User: The target is a bacterial SDR family oxidoreductase: MKKHGKGRIINITSIAAKNGGGVGSIAYAASKGGVSTLTKGLAKDLIEYNILVNAIAPGVISTPFHDKYSTLEQRAKMVEQIPMGREGTPEETVGSILFLASKHANYITGEIIEVNGGQLMS

The starting binder is a nanobody, numbered sequentially rather than by an antibody scheme: QVQLQESGGGLVQAGGSLRLSCAASGRTFSILTMGWFRKAPGKEREFVAAIELILDTTYYADSVKGRFAFSRDNAKNTVYLQMNSLKPEDTAVYYCVASPYIILYSGFEELYHYWGQGTQVTVSS

Here is the predicted structure of the unmutated complex.
Amino acid sequence: MKKHGKGRIINITSIAAKNGGGVGSIAYAASKGGVSTLTKGLAKDLIEYNILVNAIAPGVISTPFHDKYSTLEQRAKMVEQIPMGREGTPEETVGSILFLASKHANYITGEIIEVNGGQLMS
Amino acid sequence: QVQLQESGGGLVQAGGSLRLSCAASGRTFSILTMGWFRKAPGKEREFVAAIELILDTTYYADSVKGRFAFSRDNAKNTVYLQMNSLKPEDTAVYYCVASPYIILYSGFEELYHYWGQGTQVTVSS
Repeated sequence: MKKHGKGRIINITSIAAKNGGGVGSIAYAASKGGVSTLTKGLAKDLIEYNILVNAIAPGVISTPFHDKYSTLEQRAKMVEQIPMGREGTPEETVGSILFLASKHANYITGEIIEVNGGQLMS
Repeated sequence: QVQLQESGGGLVQAGGSLRLSCAASGRTFSILTMGWFRKAPGKEREFVAAIELILDTTYYADSVKGRFAFSRDNAKNTVYLQMNSLKPEDTAVYYCVASPYIILYSGFEELYHYWGQGTQVTVSS
């Protein structure tokens, strides 16, 4: 009765959920920590409905907003903490979402995939 | 907060068409799925359709598949539900809904955090 198909929920949390975020970002980091915890709780609560619940945790992603408001010096400092030596692109977050939406993730629920160029390894 | 404002409801003859609109305002950057539920007199609220906004994935209830179509205008934070080949059983209050989750293939109403006021659609024979 409770299983009528396979559903997927993919939350967007952040590297800040684990590292606390940048200076002055404590409220943002706390809210993203909440999303990370919620992902795990929903995964347990919704499995009886055949719904898988996962998340991605982006790191530093290059967006038009960041490009417009960041100096070259600020961006260089952000990248120093990233082993891959660059910001990610928005397109580079989509792959993890597609994977989690696919049949190849059928045994994955409650997982948070870090997408951060190696900035945080957990 | 997110506010949802529906429009486009009304009275239409069976076989006719209507287009519902839902405009989102407020903290719209957090919305990742939008959709529609409906409530007919004497019946429980039911899922109609949704669009997930990252992958542009749509999902329709079986009762409306092939007759209803989703579209959107990202510049205006607006989604549309084109309702064709309307039947008397489509008569209901239609609610625009939104969620901060990427929701795929699920009409589970508890996943939708924001609800509009509803717009009446009446299909006469």

All structures and binding effects here are inferred by computation, not observed.

Rate Leu55→Thr with Tyr105→Arg in the binder: helps, hurts, or neutral?

Expert: Hurts, by prediction. Leu55 in CDR2 rests against the target's helical Ile97 and Leu98, while Tyr105 in CDR3 only grazes the target's Lys6 and Gly7. The variant has no reliable pose. Smaller, more polar threonine may cover that hydrophobic patch poorly, but either change could be responsible. The starting design stays.

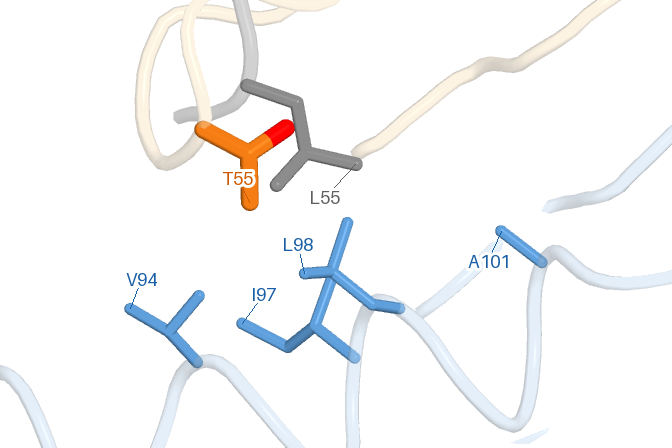
Leu55→Thr beside target Ile97 and Leu98, with the old side chain gray, the new one orange and target residues blue. Here and below, any dashes link polar atoms that lie close in one sampled model; the description keeps to bonds found in a majority of the models.

User: Is binding gained or reduced with Ser106→Val and Glu110→Arg?

Expert: Gained, as modelled. In CDR3, Ser106 hardly reaches the target's Ile51, whereas valine settles against both that residue and the target's Gly7. Position 110 makes no lasting target contact before or after. The added nonpolar packing is the likelier explanation, though the charge reversal may contribute. Both changes carry forward.

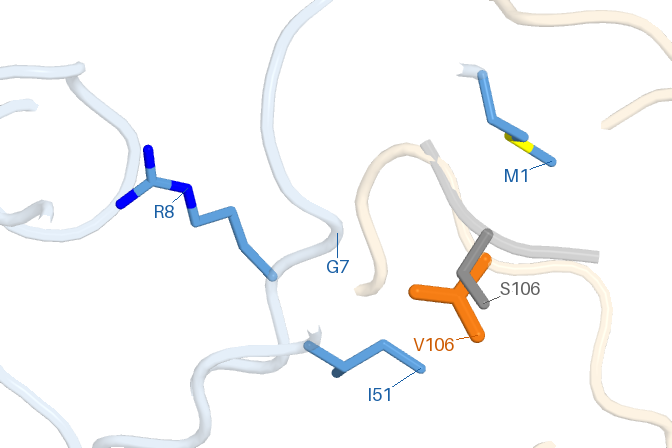
Ser106→Val with target Gly7, Arg8 and Ile51.

User: Would ordering Tyr105→Met with Leu111→Pro give me a better binder than I have now?

Expert: No, a far worse one is predicted. Tyr105 only skims the target, but Leu111 in CDR3 lies against the target's strand residue Ile9. The variant cannot be placed with confidence. Proline could both remove that packing and distort the loop's backbone, although its effect is not separated from methionine's. Neither is kept.

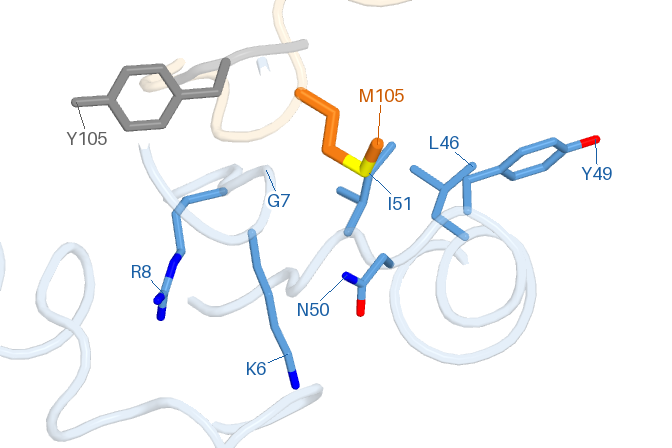
Tyr105→Met, overlaid on the earlier design's pose, near target Lys6, Gly7 and Ile51.

User: Does the variant with Leu55→Trp and Leu104→Ile bind less or more avidly than the best design so far?

Expert: Far less avidly, in the prediction. Leu55 covers target Ile97 and Leu98. Leu104 in CDR3 forms a backbone hydrogen bond with target Arg8 and leans on that residue and target Ala101. No dependable pose emerges for the pair, which is dropped. Tryptophan may be too bulky for the helical patch, but this design cannot apportion the loss.

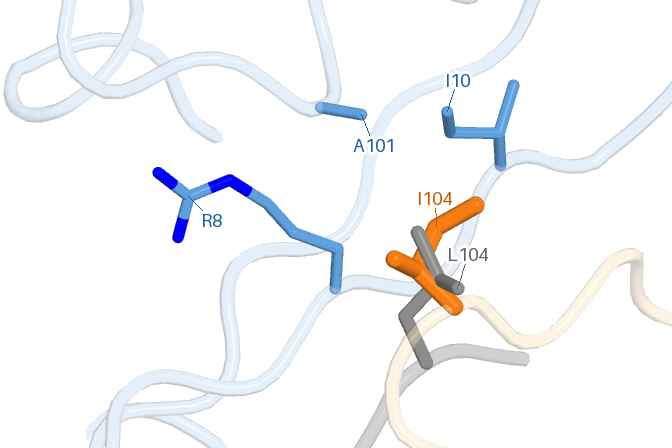
Leu104→Ile among target Arg8, Ile10 and Ala101.

User: Does Leu104→Ile with Tyr105→Glu reduce the binder's affinity for the target?

Expert: No, it raises the predicted affinity. Ile104 retains the backbone bond and packing with target Arg8 but gives up target Ala101. Glu105 brushes target Lys6 and Gly7, as tyrosine does, and also His4. Beta-branched isoleucine may favor the extended backbone needed for strand pairing, and glutamate may suit the nearby lysine. Both are kept, which also casts suspicion on Trp55 in the previous design.

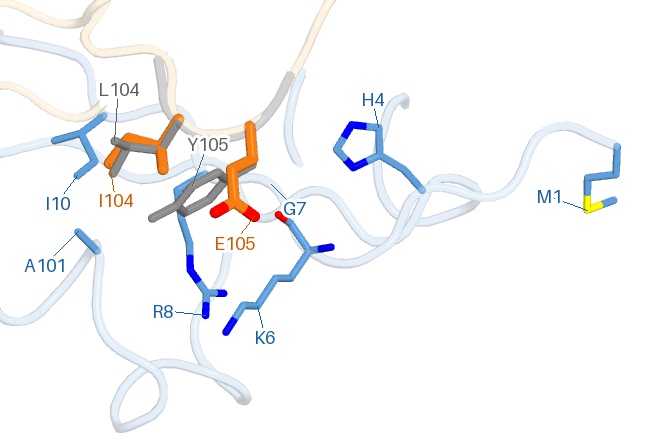
Leu104→Ile and Tyr105→Glu with target His4, Lys6, Gly7 and Arg8.

User: Assess whether reverting Ile104→Leu alone damages binding to the target.

Expert: It does; computed binding suffers. Leucine keeps the backbone bond to target Arg8 and regains target Ala101, so the contacts do not explain the loss. This single change does isolate a preference for isoleucine, perhaps reflecting its tendency to form strands. Ile104 stays.

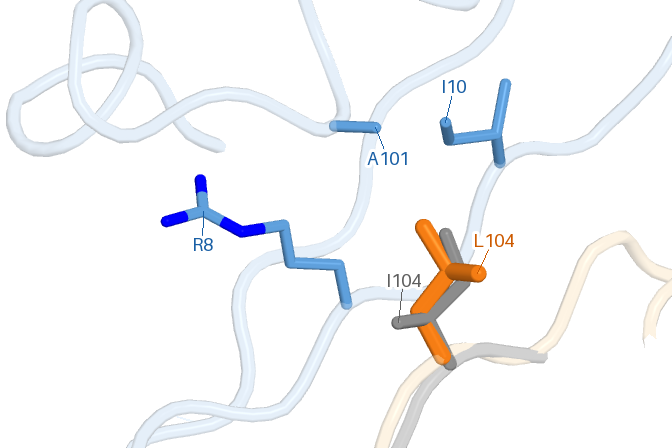
Ile104→Leu beside target Arg8, Ile10 and Ala101.

User: Rate Ile104→Leu together with Val106→Ser: helps, hurts, or neutral?

Expert: Hurts, according to the prediction. Leucine again reaches target Ala101. Serine trades valine's packing against target Gly7 and Ile51 for a hydrogen bond to the backbone of target Lys6. Since leucine is unfavorable alone, serine's share is uncertain, but its new bond does not rescue the design. Ile104 and Val106 remain.

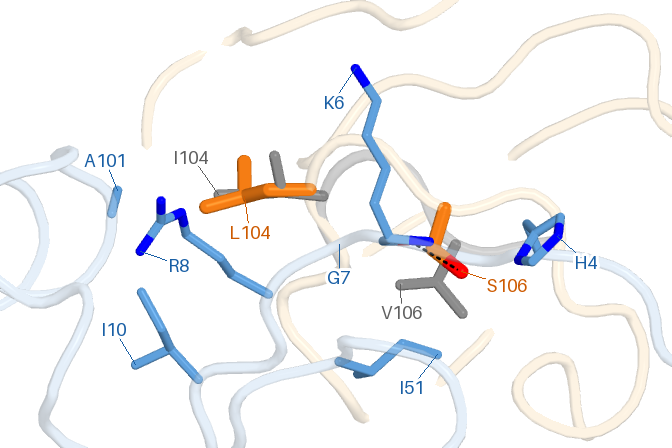
Ile104→Leu and Val106→Ser with target Lys6, Gly7, Arg8, Ile51 and Ala101.

User: Is binding gained or reduced with Ile102→Leu?

Expert: Reduced, as computed. Ile102 in CDR3 pairs its backbone with target Ile10, while its side chain touches both Ile10 and the target's helical Ile97. Leucine preserves the Ile10 interactions but loses Ile97. Isoleucine's shape seems better for bridging strand and helix, and it is retained.

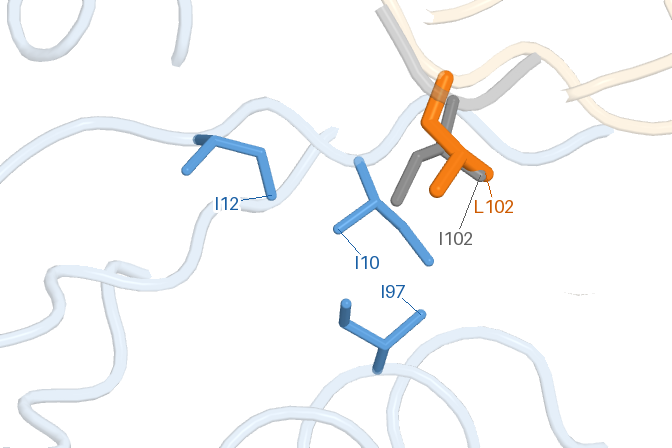
Ile102→Leu with target Ile10, Ile12 and Ile97.

User: Would Ile104→Ser with Glu105→Tyr give me a better binder?

Expert: No, it is expected to be much worse. Ile104 pairs with and rests on target Arg8, while Glu105 lightly touches the adjoining target loop. The new contacts are unknown because the pose is uncertain. Tyr105 is compatible with earlier bound poses, so losing the hydrophobic, branched side chain at 104 is the likelier cause. Both changes are discarded.

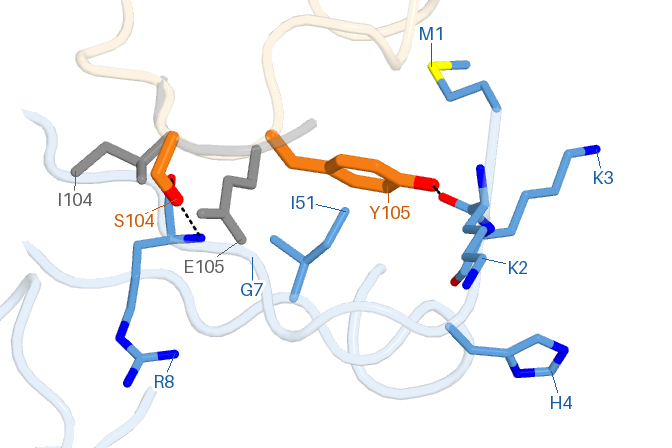
Ile104→Ser and Glu105→Tyr near target His4, Gly7 and Arg8.

User: Does the variant with Val106→Asp and Arg110→Phe bind less or more avidly than the best design so far?

Expert: Much less avidly, as modelled. Aspartate still sits against target Gly7 and Ile51, and phenylalanine makes fuller contact with target Leu46, which arginine just grazes in the best design so far. Contact alone therefore does not explain the drop. Stripping water from a charged aspartate beside Ile51 could be costly, though losing arginine may also matter. Neither change is adopted.

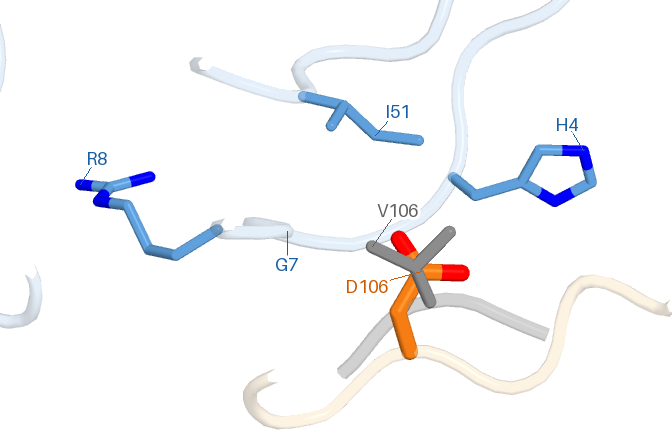
Val106→Asp beside target Gly7, Arg8 and Ile51.

User: Does Tyr59→His with Ile103→Tyr reduce affinity?

Expert: Yes, predicted affinity falls sharply. Tyr59 in CDR2 has only glancing contact with target His4, as does Ile103 in CDR3 with target Arg8, and the variant lacks a trustworthy pose. Such light contacts explain little. Binder position 103 lies between two strand-pairing residues, so tyrosine might disturb that segment. The pair is set aside.

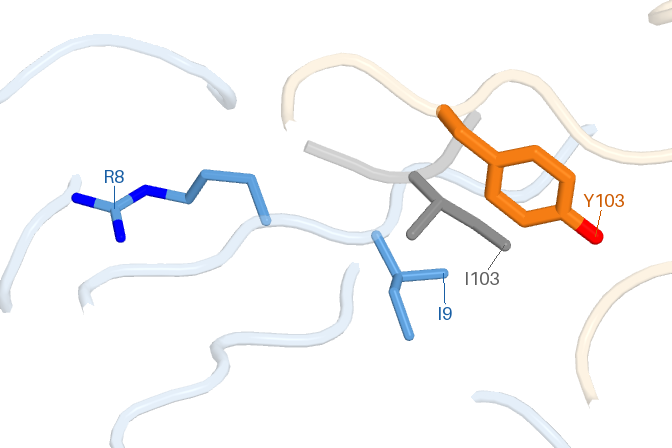
Ile103→Tyr next to target Arg8 and Ile9.

User: Assess whether Ile104→Asp damages binding.

Expert: It does; modelled binding suffers greatly. Isoleucine supplies packing and a backbone bond at target Arg8, whereas the aspartate variant has no convincing placement. A nearby arginine does not guarantee a useful salt bridge. Taken with the leucine and serine designs, this suggests a need for a hydrophobic residue that favors strands. Ile104 stays.

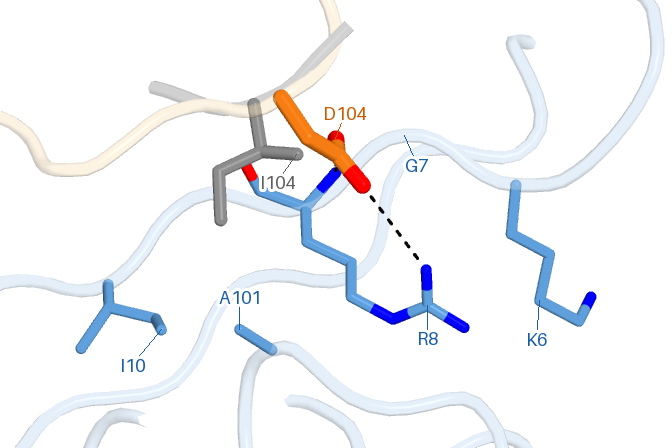
Ile104→Asp with target Arg8, Ile10 and Ala101.

User: Rate Ile54→Leu with Phe108→Trp: helps, hurts, or neutral?

Expert: Hurts, in the prediction. In CDR2, Leu54 turns a marginal touch on target Ile97 into packing. In CDR3, however, Phe108 nestles among target Leu46, Tyr49 and Ile51, and tryptophan holds only Leu46. The larger ring probably fits this patch less well, though the changes are not assessed separately. Neither carries forward.

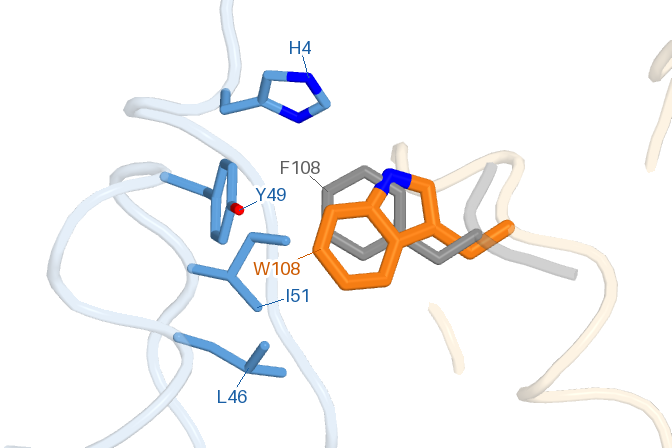
Phe108→Trp among target Leu46, Tyr49 and Ile51.

User: Is binding gained or reduced with the binder's Tyr101→Met?

Expert: Gained, by a large predicted margin. In the best design so far, this CDR3 tyrosine contacts target Ile9, Asn11 and Leu38. Methionine keeps Ile9 and Leu38 and exchanges polar Asn11 for Leu42. Its flexible, nonpolar chain plausibly fits better into the hydrophobic surface between the target's strand and helix. Met101 is kept.

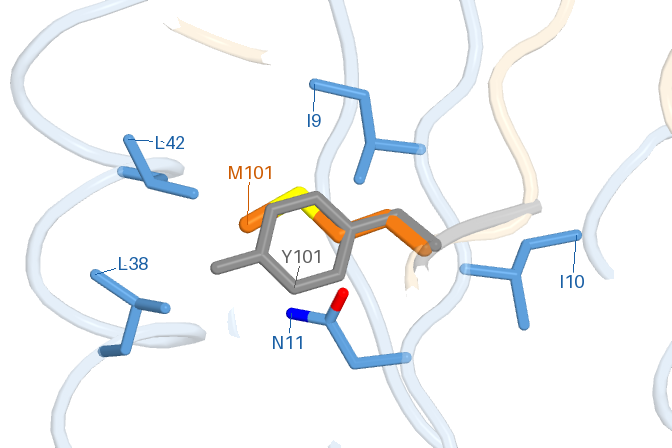
Tyr101→Met with target Ile9, Asn11, Leu38 and Leu42.

User: Would ordering Leu32→Ile with Leu111→Ile give me a better binder than that?

Expert: No, a worse one, as computed. Position 32 in CDR1 still meets target Ile12, and position 111 still meets target Ile9, so the contacts offer no explanation. Moving the branch closer to the backbone may impair the fit at either site. Both leucines remain.

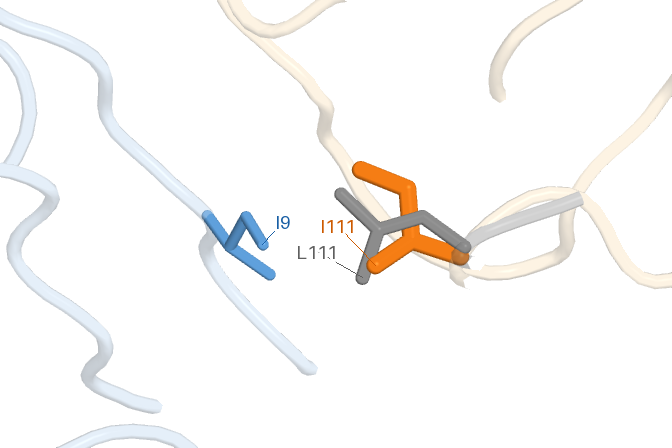
Leu111→Ile beside target Ile9.

User: Does the Val106→Tyr variant bind less or more avidly than the best design so far?

Expert: Far less avidly, by prediction. Tyrosine keeps valine's contact with target Ile51 but loses Gly7. The binder's Phe108 also loses its hold on target Leu46, Tyr49 and Ile51. The large ring apparently crowds its neighbor off their shared patch, so Val106 stays.

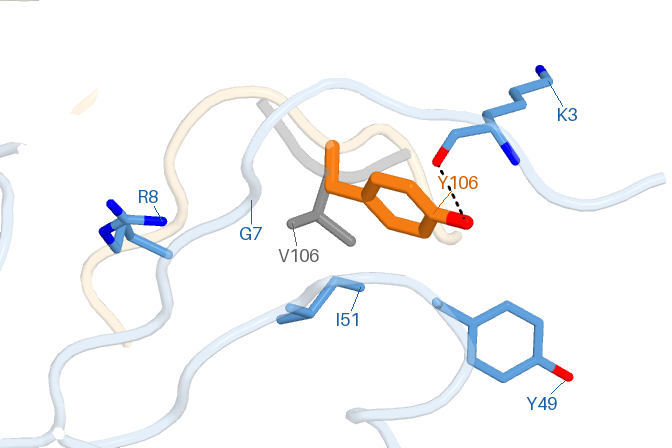
Val106→Tyr near target Gly7, Tyr49 and Ile51.

User: Does Ile54→Val with Leu55→Trp reduce affinity for the target?

Expert: Yes, it greatly reduces the expected affinity. Ile54 scarcely meets target Ile97, while Leu55 lies against both Ile97 and Leu98. The variant cannot be positioned reliably and is dropped. Both designs containing Trp55 fare very poorly, suggesting excess bulk there, although neither isolates it.

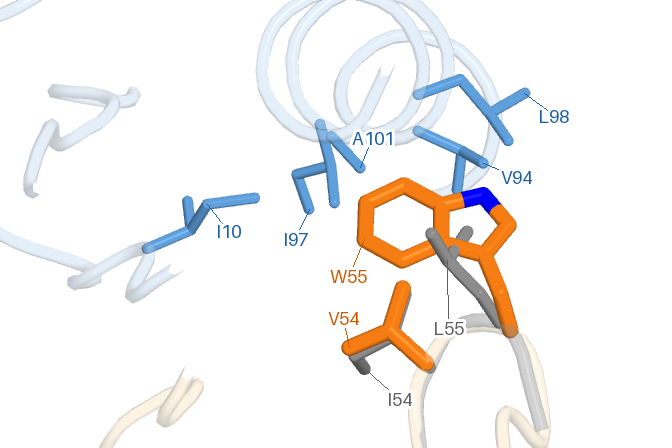
Leu55→Trp and Ile54→Val, overlaid on the earlier design's pose, with target Val94, Ile97 and Leu98.

User: Which design is best overall?

Expert: The one carrying Tyr101→Met, Leu104→Ile, Tyr105→Glu, Ser106→Val and Glu110→Arg. It is predicted to bind far better than the starting design, with a confidently modelled interface.

Its sequence is: QVQLQESGGGLVQAGGSLRLSCAASGRTFSILTMGWFRKAPGKEREFVAAIELILDTTYYADSVKGRFAFSRDNAKNTVYLQMNSLKPEDTAVYYCVASPMIIIEVGFERLYHYWGQGTQVTVSS

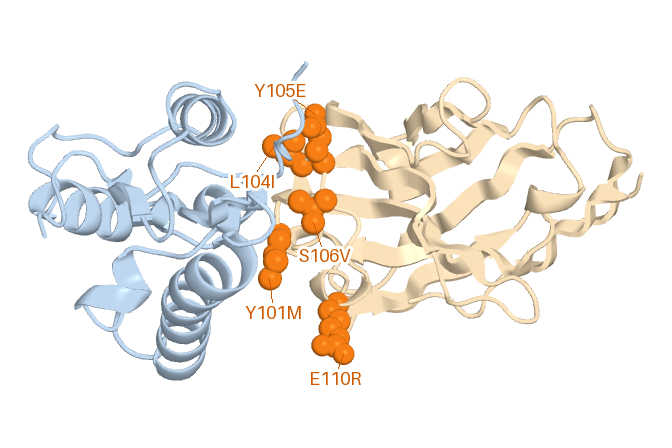
The final complex, with the target pale blue, the binder pale orange and side chains that differ from the start as orange spheres.

User: What does this target want from a binder?

Expert: The predictions favor a CDR3 that pairs with the target's strand and surrounds it with closely fitting hydrophobic side chains. Binder positions 102 and 104 make backbone bonds to target Ile10 and Arg8, and both prefer isoleucine to leucine. At 101, flexible methionine suits target Ile9, Leu38 and Leu42. Compact Val106 covers target Gly7 and Ile51 while apparently leaving room for Phe108 against Leu46, Tyr49 and Ile51.

On evidence from paired changes, the predictions also favor keeping the binder's leucines: 32 against target Ile12, 55 against Ile97 and Leu98, and 111 against Ile9. The binder's Glu105 ends up against target Lys6, but neither it nor Arg110 has a separately established benefit.

The designs that fare worst suggest avoiding large aromatics at binder positions 55 and 106, aspartate at 104 or 106, serine at 104, and possibly tyrosine at 103 or proline at 111. Overall, the predictions favor side-chain shape and nonpolar fit over simply adding contacts.